The target is a YjgF-like protein from the leotiomyceta group of fungi. Its binding site consists mostly of loops, bordered by a few helical residues.

Target sequence: MVYVSGSLGIDPSTGRFVEGTVADRTDQIFRNISAILQEAGSSLKNIVKVNIFLTDMSNFQIMNEAYAKNIPEGVKPVRTCVAVKELPFGSDVEIECIAALDAV

The binder is an antibody Fv with the starting sequence: VH: QVQLVQSGAEVKKPGASVKLSCKASGFDLSDYAISWVRQAPGQGLEWMGEIITLFGKTNYAQKFQGRVTITADTSTSTAYMELSSLRSEDTAVYYCARESALSTSKDGNYLYYILDSWGQGTLVTVSS VL: DIQMTQSPSSLSASVGDKVTITCHASQGINPALAWYQQKPGKAPKPLIYAASHLLSGVPSRFSGGGSGADYTLTISSLQPEDFATYYCQQLKYKSPTFGQGTKVEIK

Predicted structure:
Amino acid sequence: MVYVSGSLGIDPSTGRFVEGTVADRTDQIFRNISAILQEAGSSLKNIVKVNIFLTDMSNFQIMNEAYAKNIPEGVKPVRTCVAVKELPFGSDVEIECIAALDAV
Amino acid sequence: QVQLVQSGAEVKKPGASVKLSCKASGFDLSDYAISWVRQAPGQGLEWMGEIITLFGKTNYAQKFQGRVTITADTSTSTAYMELSSLRSEDTAVYYCARESALSTSKDGNYLYYILDSWGQGTLVTVSS
Amino acid sequence: DIQMTQSPSSLSASVGDKVTITCHASQGINPALAWYQQKPGKAPKPLIYAASHLLSGVPSRFSGGGSGADYTLTISSLQPEDFATYYCQQLKYKSPTFGQGTKVEIK
């Protein structure tokens, strides 16, 4: 099992949040998670649990549209989404996940 | 309580180097960027550079490229700025500041940066 | 680097006056603009982010506006504690540059 700690919508080459809305940061989070999983011998298709943290639940629908585009077809991971007071760097969204390793 | 506490005043001769510290408390240093900003006597604010601590990535103003080094030690919650080849015009108060993003809570939460917490400043005097 | 030009460089006003400070960026900064207040011998204090959004604890007599390359800070009714130097800063582009400052003096 691969445990991916909370990821933010930060472009690793710049260290800055990607411009745009919470959807754009969600897309970047999944790019970051995908890179971590691939290096660990896994992939987005192997995610079994996702925790999503928002600073404002009014962003749920916009975040969820981006989330849905990034999750591969097939069996969807179980998911929790909650509101929190604040996130690192002043982010508006943070996502962590647990993934199985690729087939042995 | 978010707080940045800086090291004490320094007196240096031209050509020397100075290394200033900025100790963070009330937040995790690895979750934020730290900027360094200086102010010569009677002058305005001048951004020198930053470190994005999680990645160890630094960005420097062109004016200071080659003379400034910004580092962070997350285990001690301390950021550092070293300025080499000091000149009398480097006499200034040097501030560290936490850089964070804030949302405008509209149309999907656009994020905008600000230096939201500042250290008390450290005077560096460069004289013969 | 983006040049930030404040106007005026200094001004004098009476308690109760409306004060307006302008900040011009050498190119559009997509309201990624902050305002800071600095009193003598003290670190700058953040006032406004995203051109118009007040930080917590900032009195409502402060307001910000503008877009593109041109921004304003307004103090609707100047108070004695508002004697300070005010700085704008763009944070859209790397080297997030400051304006040269505007000194507000109370008559």

Binder residues carry the prefix H: (heavy chain) or L: (light chain), target residues have none, and numbering is sequential along each chain. All structures and effects described here are unverified computational predictions, not measurements.

Initially, CDR-H1 and CDR-H2 lie against Pro88, Phe89 and the loop from Ile10 to Gly15, while CDR-H3 reaches across Phe17 toward Arg25. H:Glu50 and H:Glu99 form salt bridges with Arg16, and L:Lys92 pairs with Glu19. Each variant is compared with the reference, the best design up to that point.

The variant combining H:Asp31 to Asn, H:Ile52 to Leu and L:Lys94 to Val is predicted to bind about as well as the starting design, which remains the reference. H:Asn31 keeps the Pro88 contact and the backbone hydrogen bond to Phe89, neither of which needs a charge. H:Leu52 holds Gly15 but loses Phe89, while L:Val94 gains Thr14, so gains and losses may cancel.

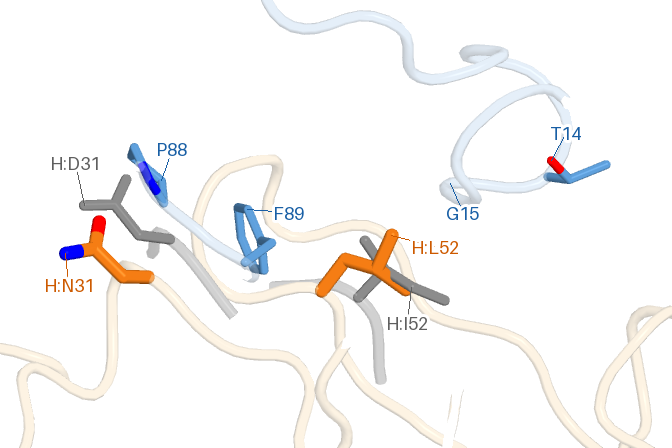
H:Asp31 to Asn and H:Ile52 to Leu, with old side chains gray, new ones orange, and target residues Thr14, Gly15, Pro88 and Phe89 blue. In every panel, a dashed line is a polar contact in that particular model; the text goes by what most predictions agree on, which may be fewer bonds.

With H:Ser30 to Asn, H:Asn109 to Asp and L:Lys94 to Val applied, predicted binding is enhanced, and this variant becomes the reference. H:Asp109 gives up Asn59 and Asp92 but keeps its backbone hydrogen bond to Arg25, whose positive charge may favor a nearby carboxylate. L:Val94 meets Thr14, H:Asn59 gains a hydrogen bond to that residue's backbone, and H:Asn30 stays peripheral. No single mutation can be credited.

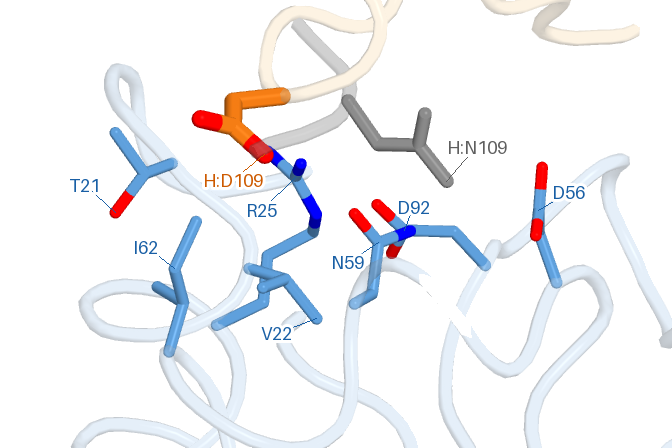
H:Asn109 to Asp, with Arg25, Asn59 and Asp92.

As far as modelled binding goes, H:Ile52 to Phe is detrimental. The isoleucine fits against Gly15 and Phe89, and the mutant cannot be placed reliably on the target. Since leucine is tolerated here, the aromatic ring is probably too bulky.

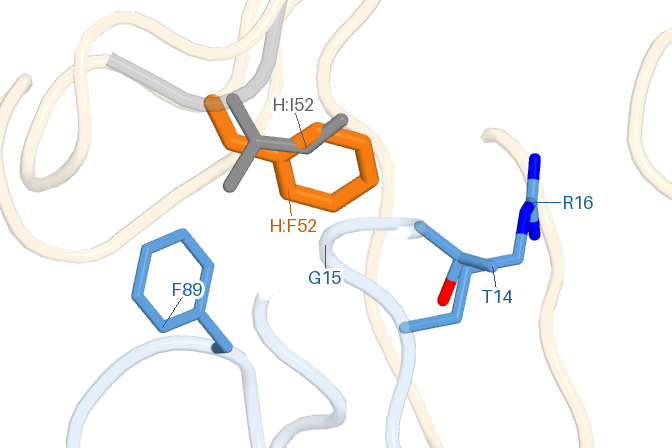
H:Ile52 to Phe, near Gly15 and Phe89.

Modelling suggests that, upon mutation of H:Tyr32 to Leu, H:Ile52 to Phe and L:Val94 to Asp, the binder loses much of its affinity. No dependable complex emerges. Beyond the already unfavorable phenylalanine, removing a ring from beside Phe89 and placing a charge against Thr14 may add to the cost.

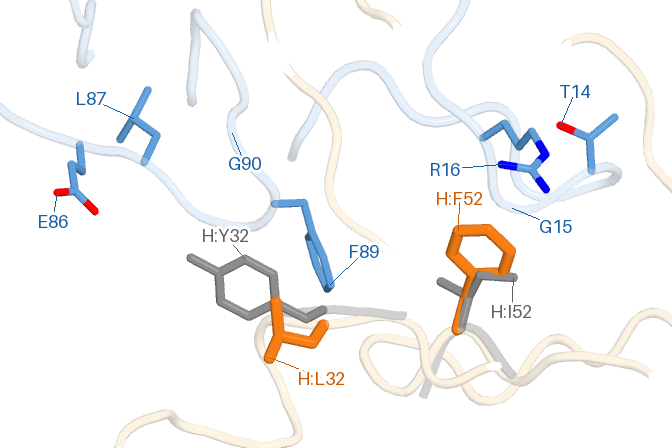
H:Ile52 to Phe and H:Tyr32 to Leu, with Gly15, Arg16 and Phe89.

The predicted effect of H:Phe55 to Leu, H:Tyr113 to Leu and L:Pro96 to Ser on target engagement is a large reduction, with the binding geometry unresolved. In the reference, H:Phe55 touches Ile10 and L:Pro96 grazes Arg16. H:Tyr113 lies against Arg16 and Phe17 and hydrogen-bonds to the Phe17 backbone, so losing its ring and hydroxyl is a plausible cause.

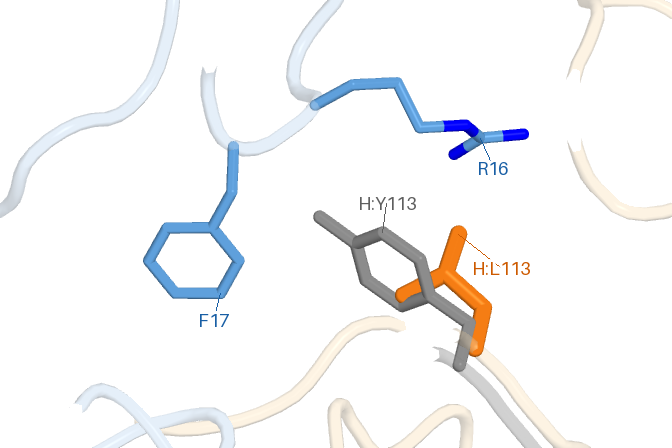
H:Tyr113 to Leu, beside Arg16 and Phe17.

The H:Ala101 to Ser mutant is expected to bind less avidly than the reference. The alanine rests on Phe17 while its backbone pairs with that of Phe89. A short hydroxyl side chain may find no partner there, although the mutant gives no trustworthy structure to confirm this.

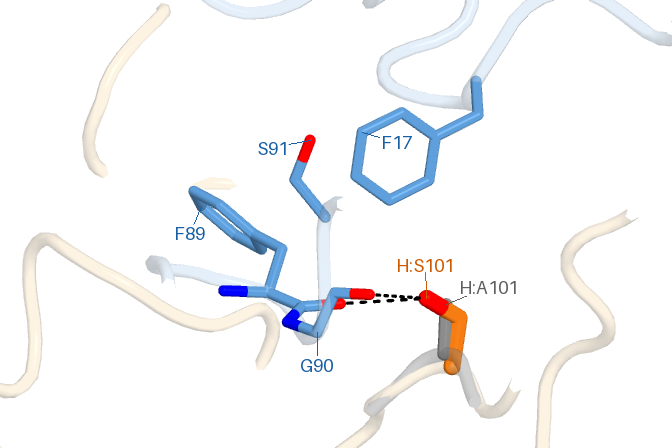
H:Ala101 to Ser, among Phe17, Phe89 and Gly90.

Variant H:Glu99 to Asp behaves in the model as a severely compromised binder with no settled position on the target. Aspartate keeps the charge but is one methylene shorter. This suggests that reach matters, whether for the salt bridge to Arg16 or for filling the space at the base of CDR-H3.

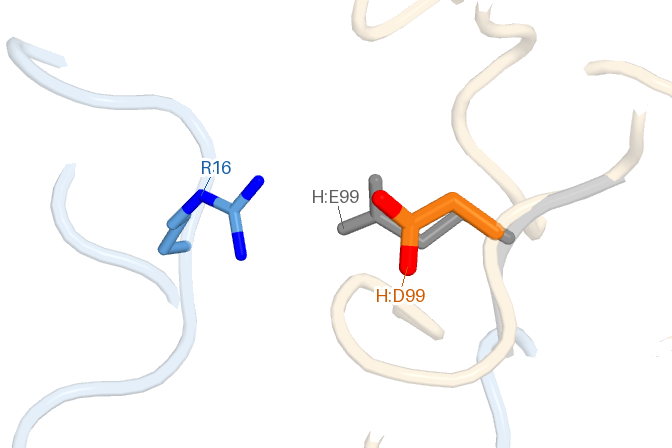
H:Glu99 to Asp near Arg16, with the variant laid onto the reference pose.

With H:Asp31 to Asn, H:Gly108 to Pro and H:Tyr113 to Ala applied, computed binding is greatly reduced and the complex is poorly defined. H:Asn31 is tolerated in the first variant, which points to the other mutations. Alanine cannot reproduce the tyrosine's contacts with Arg16 and Phe17, and proline may distort CDR-H3 where the glycine passes Asn59.

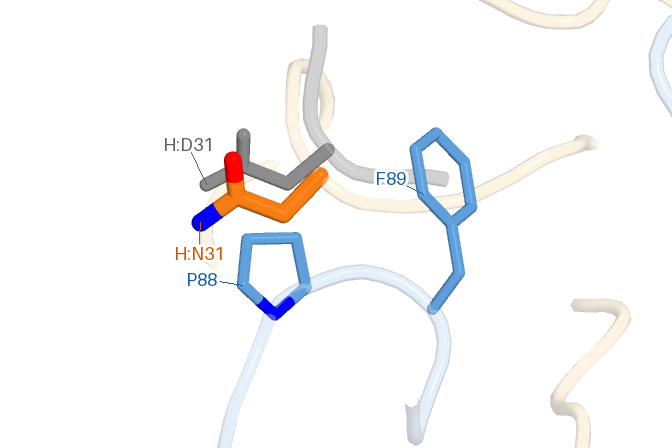
H:Asp31 to Asn, beside Pro88 and Phe89.

For predicted binding, the combination of H:Asn30 to Val, H:Ser100 to Ala and L:Pro96 to Ser is strongly detrimental and leaves no credible bound arrangement. The original heavy-chain residues only skim the Phe89 loop, as the proline does Arg16, so direct contacts do not explain the loss.

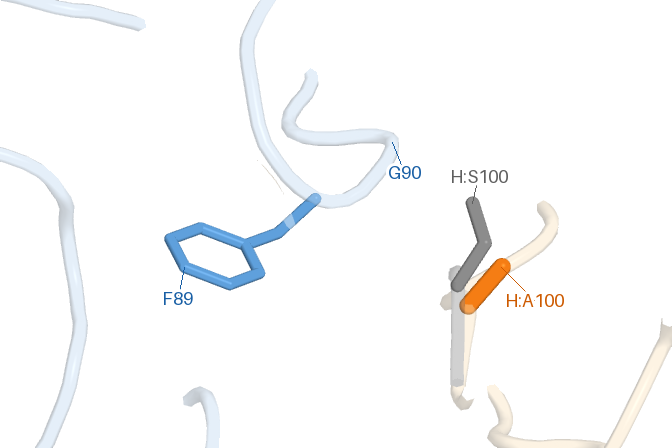
H:Ser100 to Ala, near Phe89 and Gly90.

Modelling suggests that, upon mutation of H:Tyr110 to Gln, the binder gains affinity, and the mutation is carried forward. The tyrosine simply leans on Gly20, whereas the glutamine contacts Glu19 and hydrogen-bonds to the Gly20 backbone through both its main chain and its amide. Nearby, H:Gly108 gains backbone bonds to Val22 and Arg25, although H:Leu111 leaves Asp92. The slimmer polar side chain appears to seat the loop better against exposed target backbone.

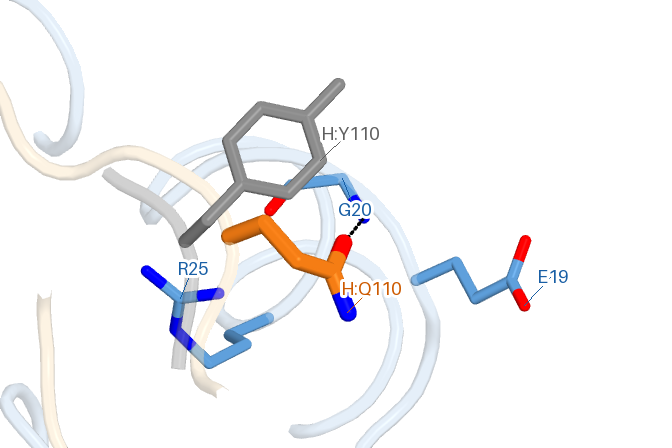
H:Tyr110 to Gln, with Glu19, Gly20 and Arg25.

The computed effect of H:Gly108 to Asn is weaker engagement than in the new reference. Backbone hydrogen bonds to Val22, Arg25 and Asn59 disappear, as does the main-chain pairing of H:Gln110 with Gly20, and the asparagine merely brushes Asn59. Glycine probably permits a close approach or backbone turn that a side chain hinders.

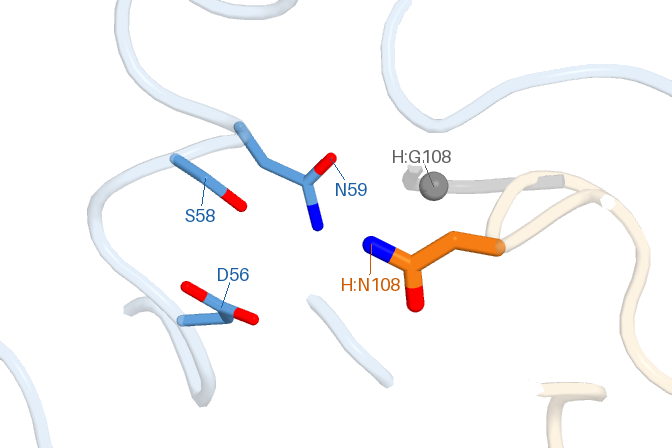
H:Gly108 to Asn near Asp56, Ser58 and Asn59, with the reference binder laid onto the new pose.

The mutant carrying H:Asp31 to Phe, H:Leu111 to Asn and H:Tyr113 to Phe is predicted to bind far less avidly, in an uncertain orientation. Asparagine puts a polar group where leucine covers Phe17 and Arg25, and H:Phe113 lacks the hydroxyl for bonding to the Phe17 backbone. Either change, or the added bulk beside Pro88, could be responsible.

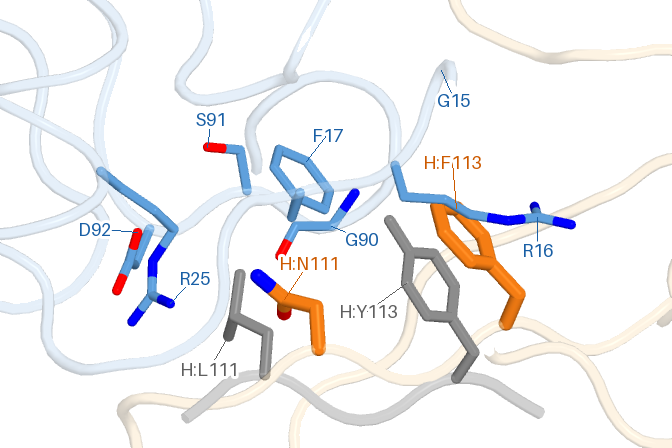
H:Leu111 to Asn and H:Tyr113 to Phe, with Arg16, Phe17 and Arg25.

The variant with H:Asp31 to Ser, H:Leu54 to Tyr and H:Ser100 to Ala is modelled as roughly equivalent to the reference and is not adopted. H:Ser31 preserves the contacts with Pro88 and the Phe89 backbone, H:Tyr54 takes over the packing against Phe89, and H:Ala100 remains marginal. This tolerance suggests that the earlier loss involving H:Ala100 owes more to H:Val30 or L:Ser96.

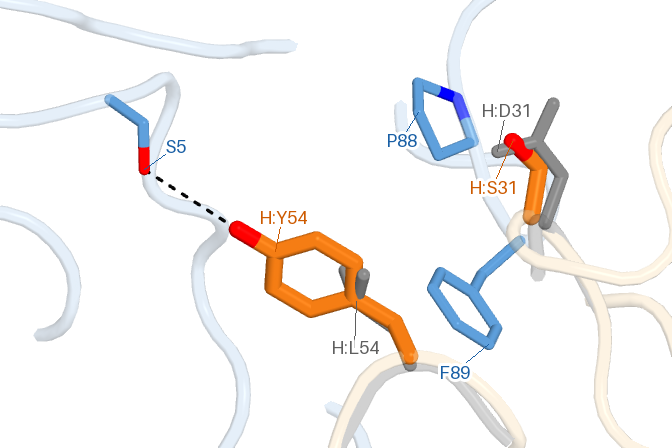
H:Asp31 to Ser and H:Leu54 to Tyr, near Pro88 and Phe89.

With H:Ala33 to Lys, H:Leu54 to Phe and H:Tyr113 to Met applied, binding is expected to fall. The lysine bonds to the Gly15 backbone but brings positive charge close to Arg16, whose salt bridge with H:Glu99 is lost. Methionine keeps only a glancing contact with Phe17, while H:Phe54 still meets Phe89. Repulsion and the missing tyrosine probably both contribute.

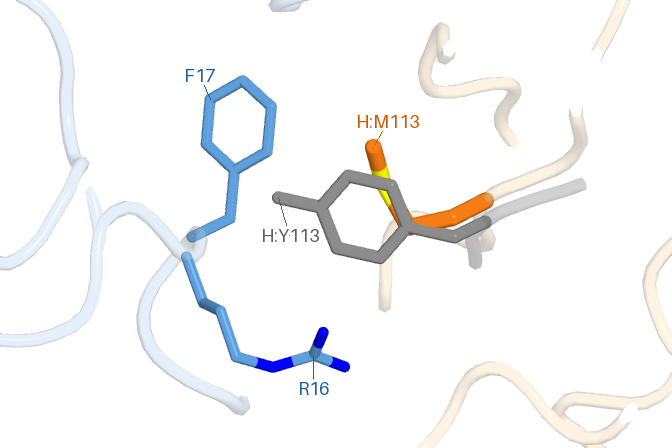
H:Tyr113 to Met, beside Arg16 and Phe17.

As far as computed binding goes, combining H:Asp31 to Asn, H:Leu111 to Val and L:Tyr93 to Phe is highly detrimental, and no reliable structure results. The shorter, beta-branched valine may fail to span Phe17 and Arg25 as leucine does. L:Tyr93 has little contact with Arg16, but a role for its hydroxyl cannot be excluded.

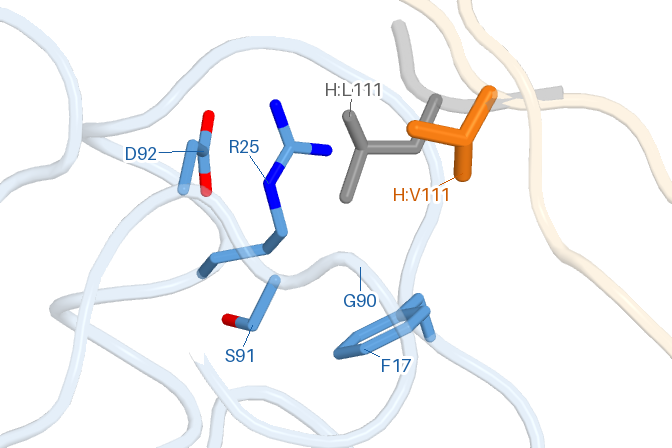
H:Leu111 to Val, with Phe17, Arg25 and Asp92.

Modelling suggests that, upon mutation of H:Phe55 to Leu, H:Thr58 to Ile and H:Ala101 to Asn, the binder gains affinity, and all three enter the reference. H:Asn101 retains the alanine's contacts and adds packing with Gly90 and a side-chain hydrogen bond to the Phe89 backbone, which serine may be too short to make. H:Leu55 covers Ile10 and Gly15, whereas H:Ile58 makes no lasting contact. H:Ala33 closes on Phe89 as H:Leu54 shifts to Leu8. The asparagine offers the clearest rationale, but its contribution is not isolated.

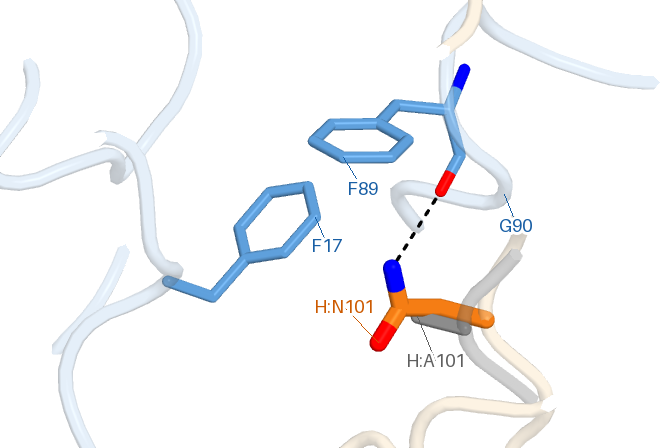
H:Ala101 to Asn, among Phe17, Phe89 and Gly90.

The predicted effect of H:Asn101 to Leu, H:Tyr113 to Trp and L:Tyr93 to Gln on engagement is a steep decline, without a well-defined complex. Leucine cannot form the amide's hydrogen bond to Phe89, and tryptophan may crowd the tyrosine's place beside Arg16 and Phe89. The part played by L:Gln93, at the fringe of the Arg16 contact, is unclear.

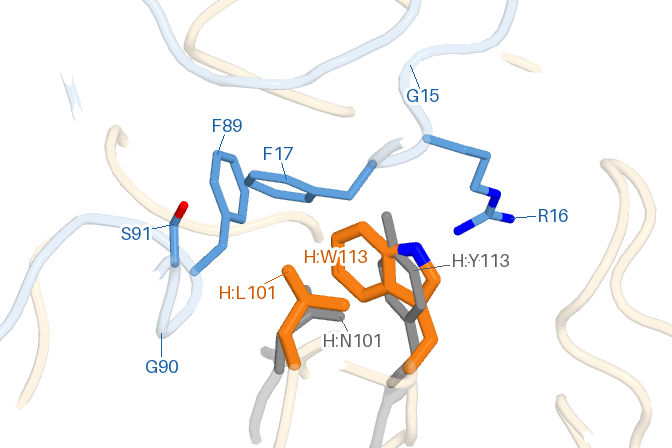
H:Asn101 to Leu and H:Tyr113 to Trp, with Arg16, Phe17 and Phe89.

The mutant carrying H:Asp31 to Asn, H:Thr53 to Ala and H:Lys57 to Ile is expected to bind less avidly than the reference. H:Ile57 touches Pro12 and Thr14 but cannot replace the lysine's hydrogen bond to the Ser13 backbone. H:Asn31 keeps its contacts and H:Ala53 stays off the target, yet H:Tyr32 and H:Ala33 lose Phe89 as H:Leu54 returns to it from Leu8. Both the missing bond and this rearrangement may matter.

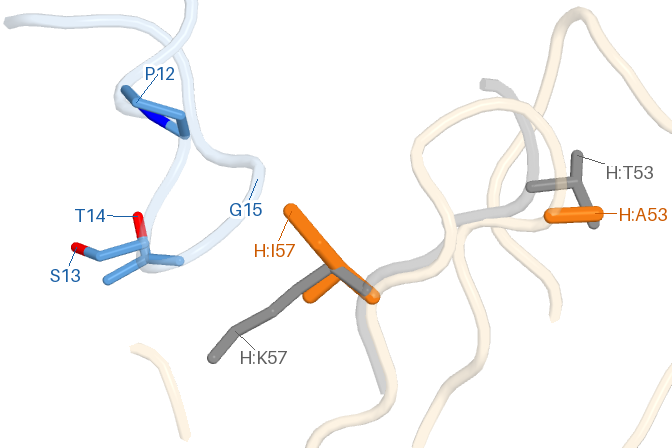
H:Lys57 to Ile and H:Thr53 to Ala, near Pro12, Ser13 and Thr14.

The best design overall carries H:Ser30 to Asn, H:Phe55 to Leu, H:Thr58 to Ile, H:Ala101 to Asn, H:Asn109 to Asp, H:Tyr110 to Gln and L:Lys94 to Val. It is predicted to bind far better than the starting design, and its interface is modelled with moderate confidence.

Final sequence: VH: QVQLVQSGAEVKKPGASVKLSCKASGFDLNDYAISWVRQAPGQGLEWMGEIITLLGKINYAQKFQGRVTITADTSTSTAYMELSSLRSEDTAVYYCARESNLSTSKDGDQLYYILDSWGQGTLVTVSS VL: DIQMTQSPSSLSASVGDKVTITCHASQGINPALAWYQQKPGKAPKPLIYAASHLLSGVPSRFSGGGSGADYTLTISSLQPEDFATYYCQQLKYVSPTFGQGTKVEIK

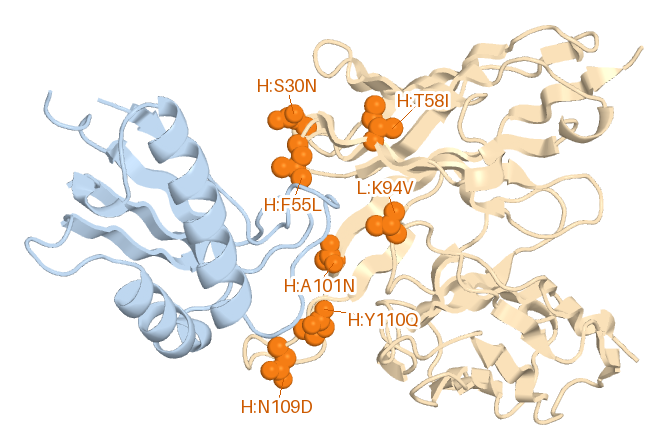
The final complex, with the target pale blue, the binder pale orange and side chains that differ from the start as orange spheres.

The predictions favor a binder that hydrogen-bonds to the target's exposed loop backbone while packing around Arg16, Phe17 and Phe89. CDR-H3 carries much of this interface. Single mutations support glutamine at H:110 beside Gly20, glycine at H:108 and the full length of glutamate at H:99, although that glutamate ends up against Phe89 rather than paired with Arg16. Combined mutations point to an amide at H:101, leucine at H:111 and tyrosine at H:113, where every replacement tried accompanies weaker predicted binding.

Around this core, the models favor aliphatic side chains at H:52, H:55 and L:94 and a hydrogen-bond donor at H:57, while H:31 accepts several small polar residues and H:54 accepts leucine or tyrosine. They disfavor an aromatic ring at H:52, serine at H:101 and, less certainly, positive charge beside Arg16 or the loss of L:Pro96.